The target was the UPF0122 protein DCR73_05530 from Bacillota, or possibly one domain of it, and the binder was a nanobody. The site was mostly helical, with exposed hydrophobic side chains lying among many charged ones.

Target sequence: MDELEKKDRYNKLLFIYGNLLTENRLEKIESYFALDLSLSEIAEEDGVSRNAVHLSIKEAIKELEYYESKLHLLERRERIEKLLEDDKSIDEIKETLKKEIEYGI

Starting nanobody: QVQLVESGGGLVQAGGSLRLSCAASGIILSDAINAWYRQDPGKQRALVARIGRGGRTRYDDSVKGRFTISRDNAKNTVHLQMNSLKPEDTAVYYCNAFVLSRSERYWGQGTQVTVSS

Modelled complex:
């Protein structure tokens, strides 16, 4: 699986849902993705094993994906962004947004 | 375009103080994770201090109690107050902003800090 595509997705999920994580868990995952610290560097900083940091980040990712599986906020955000980027007419944009509202997204 | 511009570096005697500033244009720093890194001659850049979107700060152990990172949201600037400077603090200091919503990292040009013994 493409590691860059995963990192991009997780950063966006972190932007949307990051405040739902515990502060300790948020700091580890931000250190890894936003500050480009290695697992070893984070482990040394926090006084834990590299494997413990890896598991903590893995569990944070599972939690973020769980929120998205229930709320779909990233999916909705990306659909709206695509509407704004496409050279669509005002009427096409209105029709699409109308459908989004009717389906409760 | 996104631009980060550092200022406030220079030559200072050991025990002295400097205040680094980083001014941003093209992004809002309060929406980013902001950090200061430093690069010793011949080494890789190392994280010195960071400030999260909620204002939470964290420091490398070697600078705790001496350095303070802060953000001025009205001026869209991030600062590093450096007190009790040591010759070991001699480095090029870089401002960094990571914008989670874009998954993009921005760097300044760097500012030289030289601490004489």
């Amino acid at each position: 699986m493409d590691e860059l595509e995963k990192k991009d997705r997780y950063n966006k999920l972190l932007f949307i849902y990051g405040n739902l994580l515990t502060e300790n868990r948020l700091e580890k995952i931000e250190s890894y993705f936003a500050l480009d610290l290695s697992l070893s560097e984070i482990a040394e900083e926090d006084g834990v094993s590299r494997n413990a940091v890896h598991l903590s980040i893995k569990e944070a990712i599972k939690e973020l994906e769980y929120y998205e599986s229930k709320l779909h906020l990233l999916e909705r955000r990306e659909r709206i962004e695509k509407l704004l980027e496409d050279d669509k007419s005002i009427d096409e944009i209105k029709e699409t947004l109308k459908k989004e509202i009717e389906y409760g997204i | 375009q996104v631009q980060l511009v550092e200022s406030g570096g220079g030559l200072v005697q050991a025990g002295g103080s400097l205040r680094l500033s980083c001014a941003a244009s093209g992004i809002i720093l309060s929406d980013a994770i902001n950090a200061w890194y430093r690069q010793d001659p011949g080494k890789q850049r190392a994280l010195v201090a960071r400030i999260g979107r909620g204002g939470r700060t964290r420091y490398d152990d070697s600078v705790k109690g001496r350095f303070t990172i802060s953000r001025d949201n009205a001026k869209n600037t991030v600062h590093l107050q450096m007190n009790s400077l040591k010759p070991e603090d001699t480095a090029v200091y870089y401002c960094n902003a990571f914008v989670l919503s874009r998954s993009e990292r921005y760097w300044g040009q760097g500012t030289q800090v030289t601490v004489s013994s």

All structures and binding outcomes here were computed rather than measured. Residues are numbered sequentially along each chain, without an antibody numbering scheme. Each mutant was built on the best design so far, the current lead, and compared with it.

The first mutant had arginine in place of Ile33 in CDR1, and predicted binding deteriorated. The isoleucine had rested against target Glu30 and Ala34. The mutant could not be placed reliably on the target, so a poor fit for the long, charged side chain was only a guess.

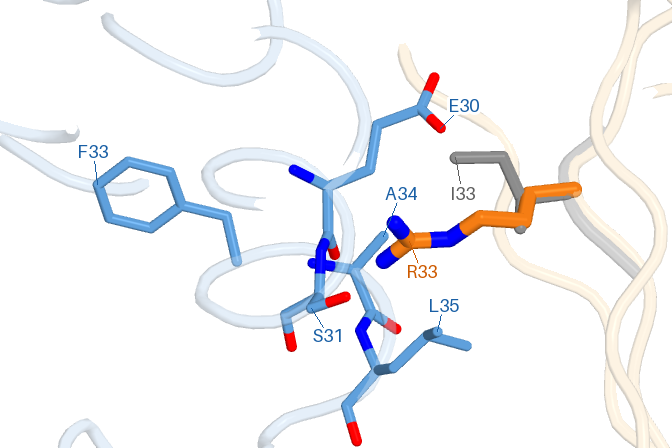
Arginine (orange) in place of Ile33 (gray), overlaid on the earlier pose, with target residues including Glu30, Ala34 and Leu35 in blue. In every panel, a dashed line is a polar contact in that particular model; the discussion ignores those that don't recur across predictions.

With isoleucine in place of Arg53 in CDR2, the binder showed a large gain in predicted affinity. The arginine had lain against target Phe15. Isoleucine instead met target Leu14, Gly18 and Leu26, its backbone hydrogen bonded to target Glu30, and binder Asp31 picked up contact with Phe15. This largely nonpolar patch seemed to suit a compact, uncharged residue. The mutant became the current lead.

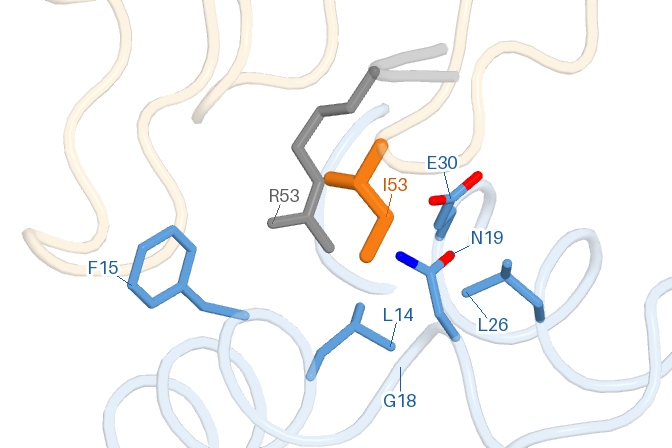
Isoleucine in place of Arg53, with target Leu14, Phe15, Gly18, Leu26 and Glu30.

Asparagine in place of Arg105 in CDR3 gave a large predicted affinity loss and was dropped. Arginine had formed a salt bridge with target Asp36 and a hydrogen bond to the backbone of target Ala34. Asparagine, shorter and neutral, held no lasting contact. Binder Leu47, Arg56 and Arg58 also lost contacts, suggesting that Arg105 helped anchor the wider interface.

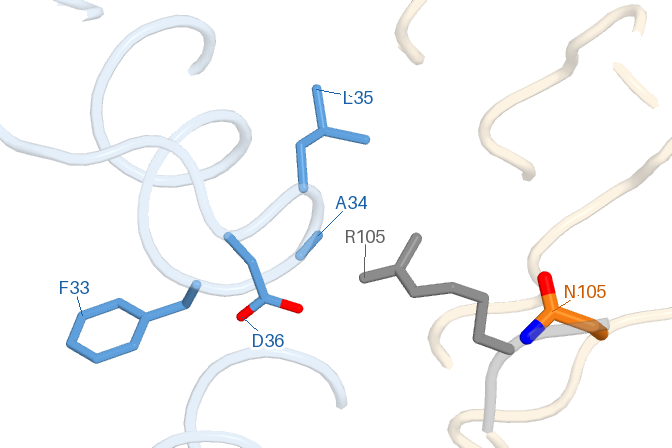
Asparagine in place of Arg105, with target Phe33, Ala34, Leu35 and Asp36.

Next came valine in place of Phe98 in CDR3, and modelled binding improved. The ring had touched target Asn11 and Ala34, whereas valine touched only Ala34. Binder Ser101, Ser103 and Arg105 gained contacts with target Arg77, Asn11 and Leu35, respectively, although binder Asp31 left target Phe15 and Ser103 lost a hydrogen bond to target Asp8. The smaller side chain may have let the loop settle more comfortably. This change was kept.

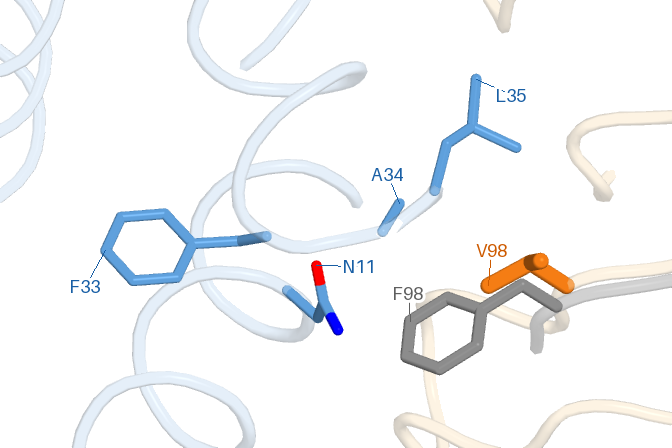
Valine in place of Phe98, with target Asn11, Phe33, Ala34 and Leu35.

With leucine in place of Ile28 and serine in place of Ala32, predicted affinity was about level with the current lead. Neither CDR1 position engaged the target steadily, before or after. Binder Asp31 regained target Phe15, while binder Ser101 lost its backbone hydrogen bond to target Arg77. The pair was not adopted.

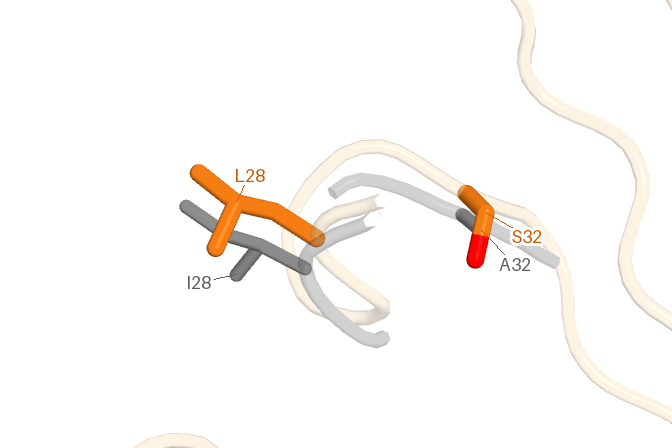
Leucine in place of Ile28 and serine in place of Ala32, with no target residue close enough to draw.

Arginine in place of Ile53, together with glycine in place of Ser101 in CDR3, brought a large loss in computed affinity. Arginine bonded to the backbone of target Leu14 and paired with target Glu30, but gave up the packing on Gly18 and Leu26. Glycine traded contacts with target Phe15 and Arg77 for a backbone hydrogen bond to target Asn11, and binder Arg50 lost its bond to target Ser31. Either change could have been responsible, and new salt bridges did not compensate. Both were discarded.

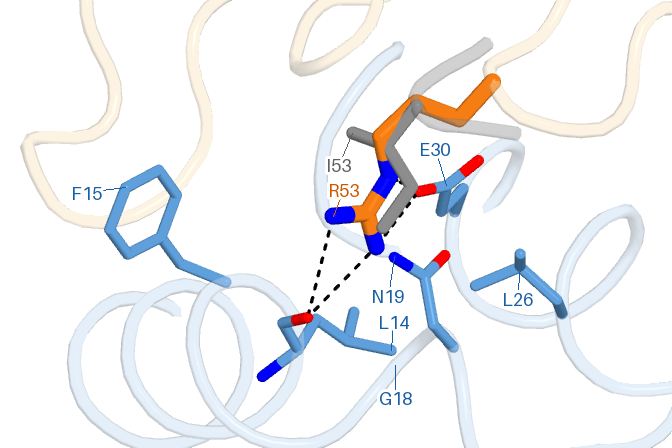
Arginine in place of Ile53, with target Leu14, Gly18, Leu26 and Glu30.

For valine in place of Ile53, predicted binding stayed about the same, and isoleucine remained. Valine kept none of the steady contacts with target Gly18, Leu26 and Glu30, so those contacts did not explain the outcome. The earlier gain here may have owed more to removing arginine than to isoleucine's particular packing.

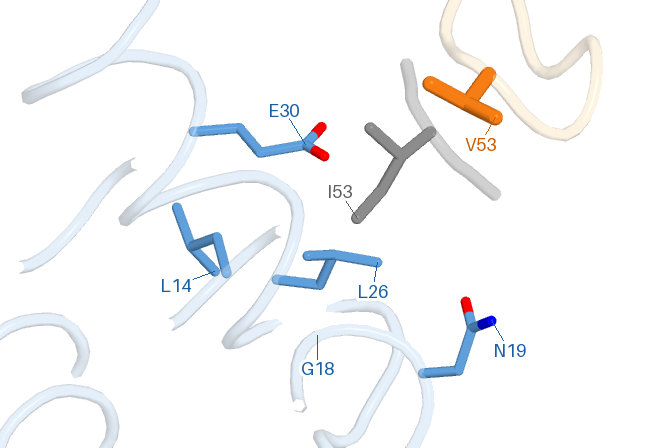
Valine in place of Ile53, with target Gly18, Leu26 and Glu30.

With glutamate in place of Gly52 in CDR2 and isoleucine in place of Leu100 in CDR3, expected affinity fell far below the current lead. Glycine had only grazed target Glu30, and glutamate put a negative charge beside both that residue and target Glu27. Position 100 kept target Phe15 but exchanged Asn11 for Leu14, while binder Leu47, Arg50 and Ile53 lost contacts. Charge repulsion was a plausible cause, though the changes were not separated. Neither was kept.

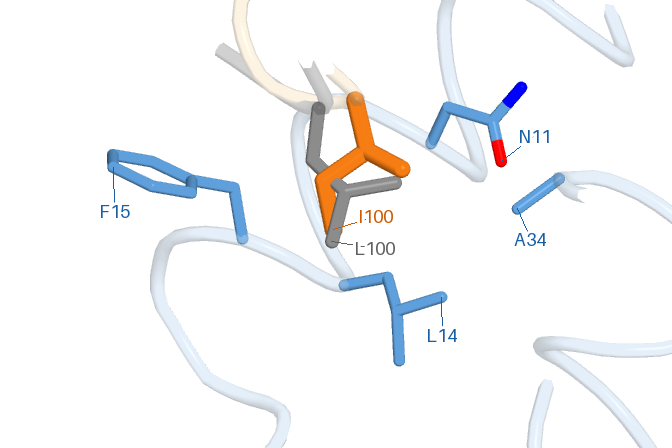
Isoleucine in place of Leu100, with target Asn11, Leu14, Phe15 and Ala34.

Serine in place of Ile53 plus phenylalanine in place of Leu100 produced a large predicted loss, and the mutant was set aside. Isoleucine had packed against target Gly18 and Leu26, and leucine against target Asn11 and Phe15. No dependable pose emerged, so it was unclear whether the small polar residue, the bulky ring or both were at fault.

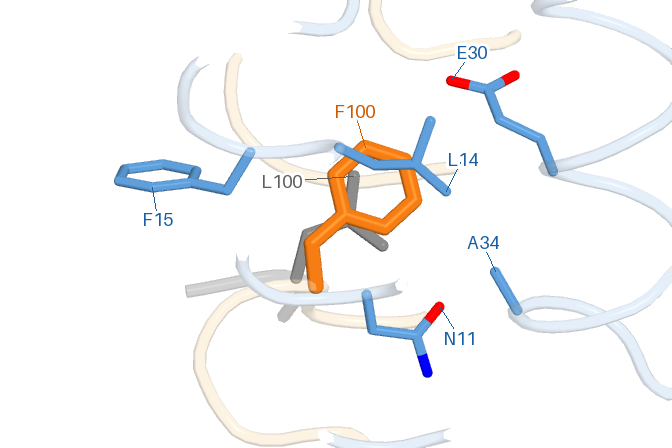
Phenylalanine in place of Leu100, with target Asn11, Leu14 and Phe15.

The next mutant carried alanine in place of Arg58 in CDR2, and modelled binding weakened. Arginine had formed salt bridges with an acidic cluster on the target, made of Glu27, Glu45 and Asp46. Alanine scarcely reached the glutamates and offered no countercharge, which probably explained the loss. Arginine stayed.

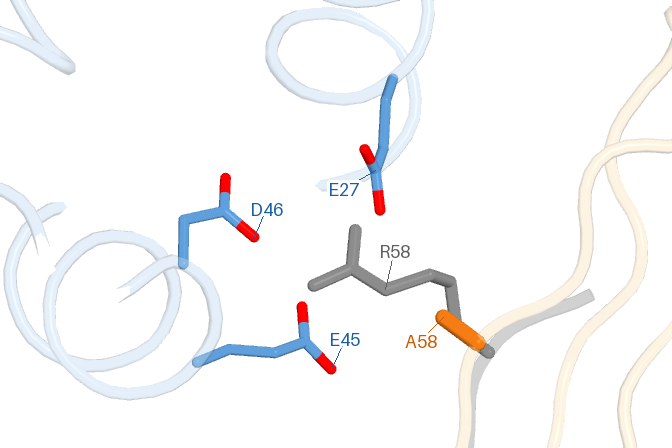
Alanine in place of Arg58, with target Glu27, Glu45 and Asp46.

With serine in place of Ala32 and valine in place of Ile33, the binder gained predicted affinity. Position 32 still made no stable contact. Valine kept isoleucine's packing on target Glu30 and Leu35 and added Ala34. Binder Asp31 also returned to target Phe15, and binder Arg58 bonded to the backbone of target Glu45. The contacts hinted at a closer fit around position 33, but neither change was tested alone. Both entered the current lead.

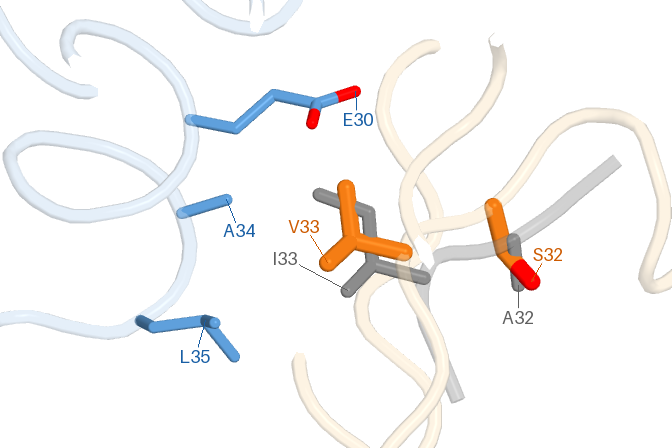
Valine in place of Ile33 and serine in place of Ala32, with target Glu30, Ala34 and Leu35.

Isoleucine in place of Leu100 and aspartate in place of Ser101 led to a large drop in computed affinity. Locally the exchange looked reasonable: isoleucine added packing on target Ala34, and aspartate kept target Phe15 while pairing with target Arg77. However, position 100 lost its backbone hydrogen bond with target Lys12, and binder Leu47, Ile53 and Arg58 lost contacts too. The pair may have shifted how the whole binder sat, and it was rejected.

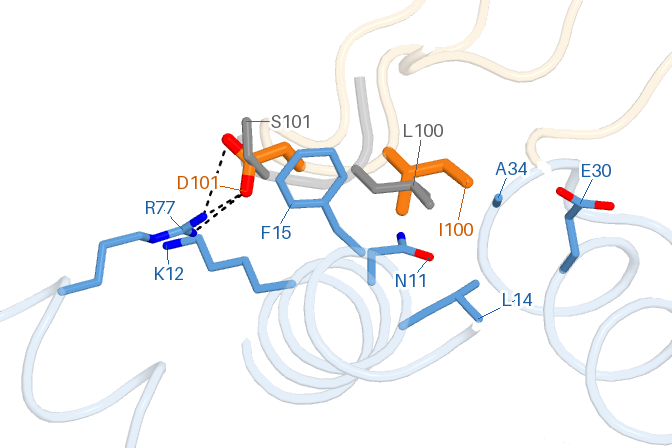
Isoleucine in place of Leu100 and aspartate in place of Ser101, with target Lys12, Phe15, Ala34 and Arg77.

For serine in place of Arg56 in CDR2, predicted binding was essentially unchanged, so the current lead stood. Arginine had leaned on target Glu27 without a salt bridge, and serine touched target Glu23 instead. A positive charge here appeared dispensable despite the acidic surroundings.

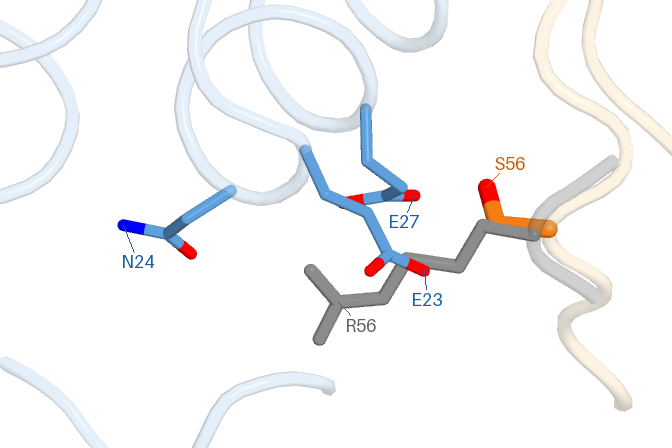
Serine in place of Arg56, with target Glu23, Asn24 and Glu27.

With leucine in place of Ile28 on its own, modelled affinity roughly matched the current lead. Neither isomer made steady contact with the target, consistent with a position outside the interface. The change was not carried forward.

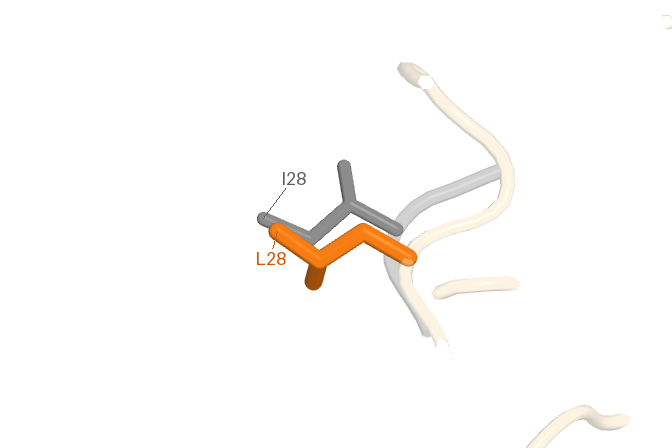
Leucine in place of Ile28, with no target residue near enough to show.

Glutamate in place of Asp31 in CDR1 came out about even in predicted affinity. Both residues lay against target Phe15, so the extra methylene apparently added nothing useful. Aspartate was retained.

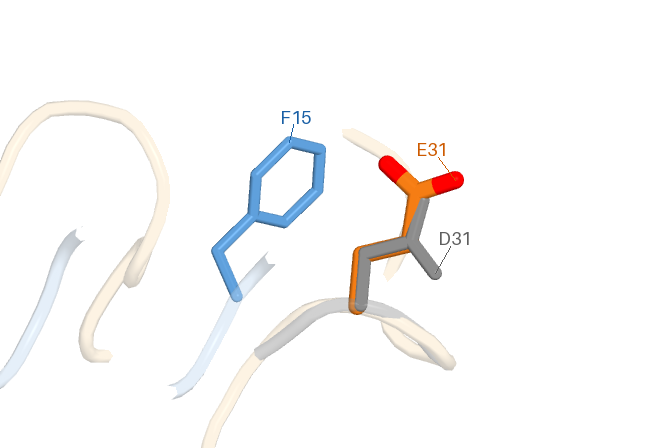
Glutamate in place of Asp31, with target Phe15.

Then came glutamine in place of Arg50 and tyrosine in place of Gly52, both in CDR2, and predicted binding deteriorated sharply. Glutamine still touched target Leu35 but lost arginine's salt bridges to target Glu27 and Glu45 and its hydrogen bond to target Ser31. Tyrosine took over the Ser31 bond and packed against target Glu27 and Glu30, yet neighbouring binder Ile53 lost its contacts. Lost charge, added bulk or both could have done the damage. Neither change was kept.

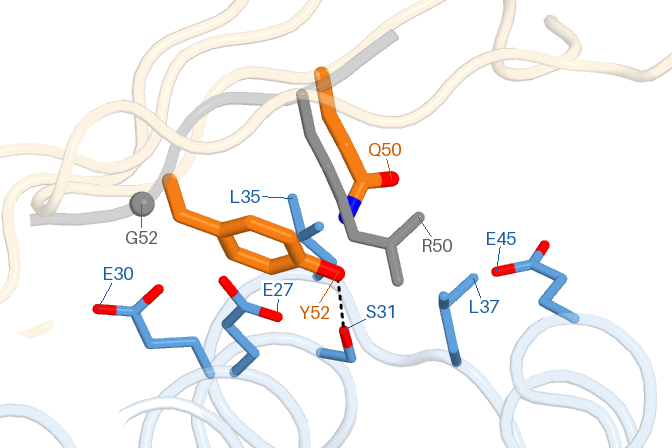
Glutamine in place of Arg50 and tyrosine in place of Gly52, with target Glu27, Glu30, Ser31, Leu35 and Glu45.

With aspartate in place of Val99 in CDR3, expected affinity was on a par with the current lead, which stayed as it was. Although both neighbours in the loop touched the target, neither residue at position 99 did so steadily, which probably explained why a charge was tolerated.

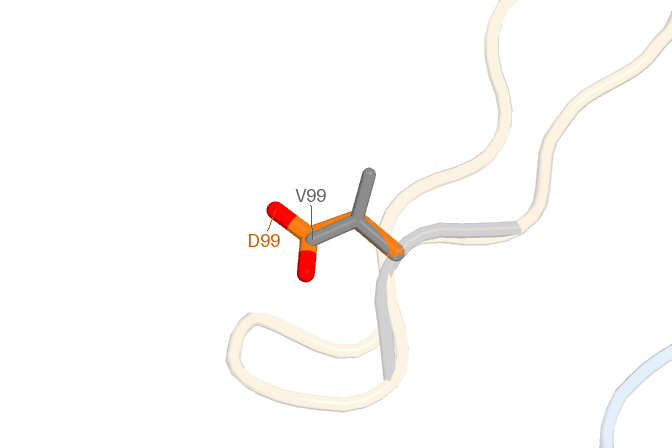
Aspartate in place of Val99, with no target residue close enough to draw.

Serine in place of Arg102 in CDR3 gave a predicted affinity loss and was not adopted. Arginine had only brushed target Asp8 and Lys12, and serine brushed Asp8 alone. Binder Ser103 lost its packing on target Asn11, while binder Arg56 gained contact with target Glu23. These small differences did not clearly explain the result, though an effect on loop shape was possible.

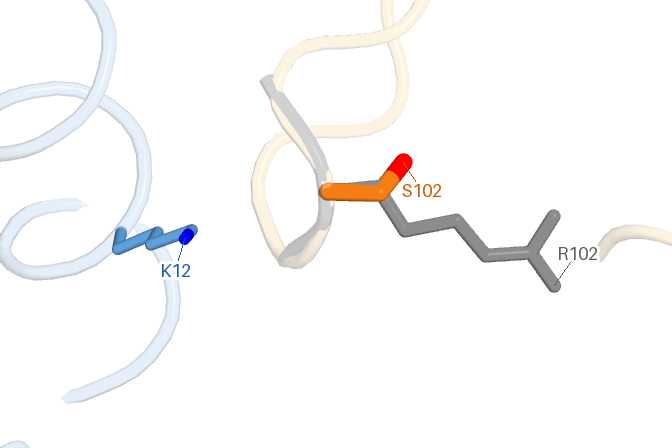
Serine in place of Arg102, with target Lys12.

The best design overall combined serine in place of Ala32, valine in place of Ile33, isoleucine in place of Arg53 and valine in place of Phe98. Its predicted binding was far better than the starting nanobody's, and its interface was modelled with confidence.

Final sequence: QVQLVESGGGLVQAGGSLRLSCAASGIILSDSVNAWYRQDPGKQRALVARIGIGGRTRYDDSVKGRFTISRDNAKNTVHLQMNSLKPEDTAVYYCNAVVLSRSERYWGQGTQVTVSS

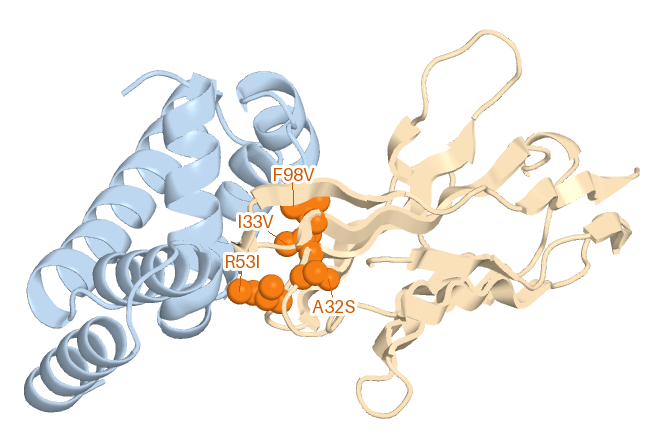
The whole final complex, with the target in pale blue, the binder in pale orange and the side chains that differ from the start as orange spheres.

The predictions favored a binder with compact hydrophobic side chains on the target's nonpolar patches and arginines reaching its acidic groups. On the binder, that meant valine at 33 and 98 against target Ala34, isoleucine or valine at 53, and Leu100 against target Asn11, Leu14 and Phe15, although Leu100 was only ever replaced alongside another change. Binder Arg50 and Arg58 served the acidic cluster of target Glu27, Glu45 and Asp46, while binder Arg105 held target Asp36 and the nearby backbone. Binder Arg102 was also worth keeping, for less obvious reasons, whereas positions 28, 31, 56 and 99 tolerated the replacements tried.

The predictions disfavored arginine at binder position 33 or 53 and short, neutral replacements for Arg58, Arg102 or Arg105. On the weaker evidence of paired changes, they also argued for keeping Arg50, Leu100 and Ser101, and for avoiding an acidic or bulky residue in place of Gly52.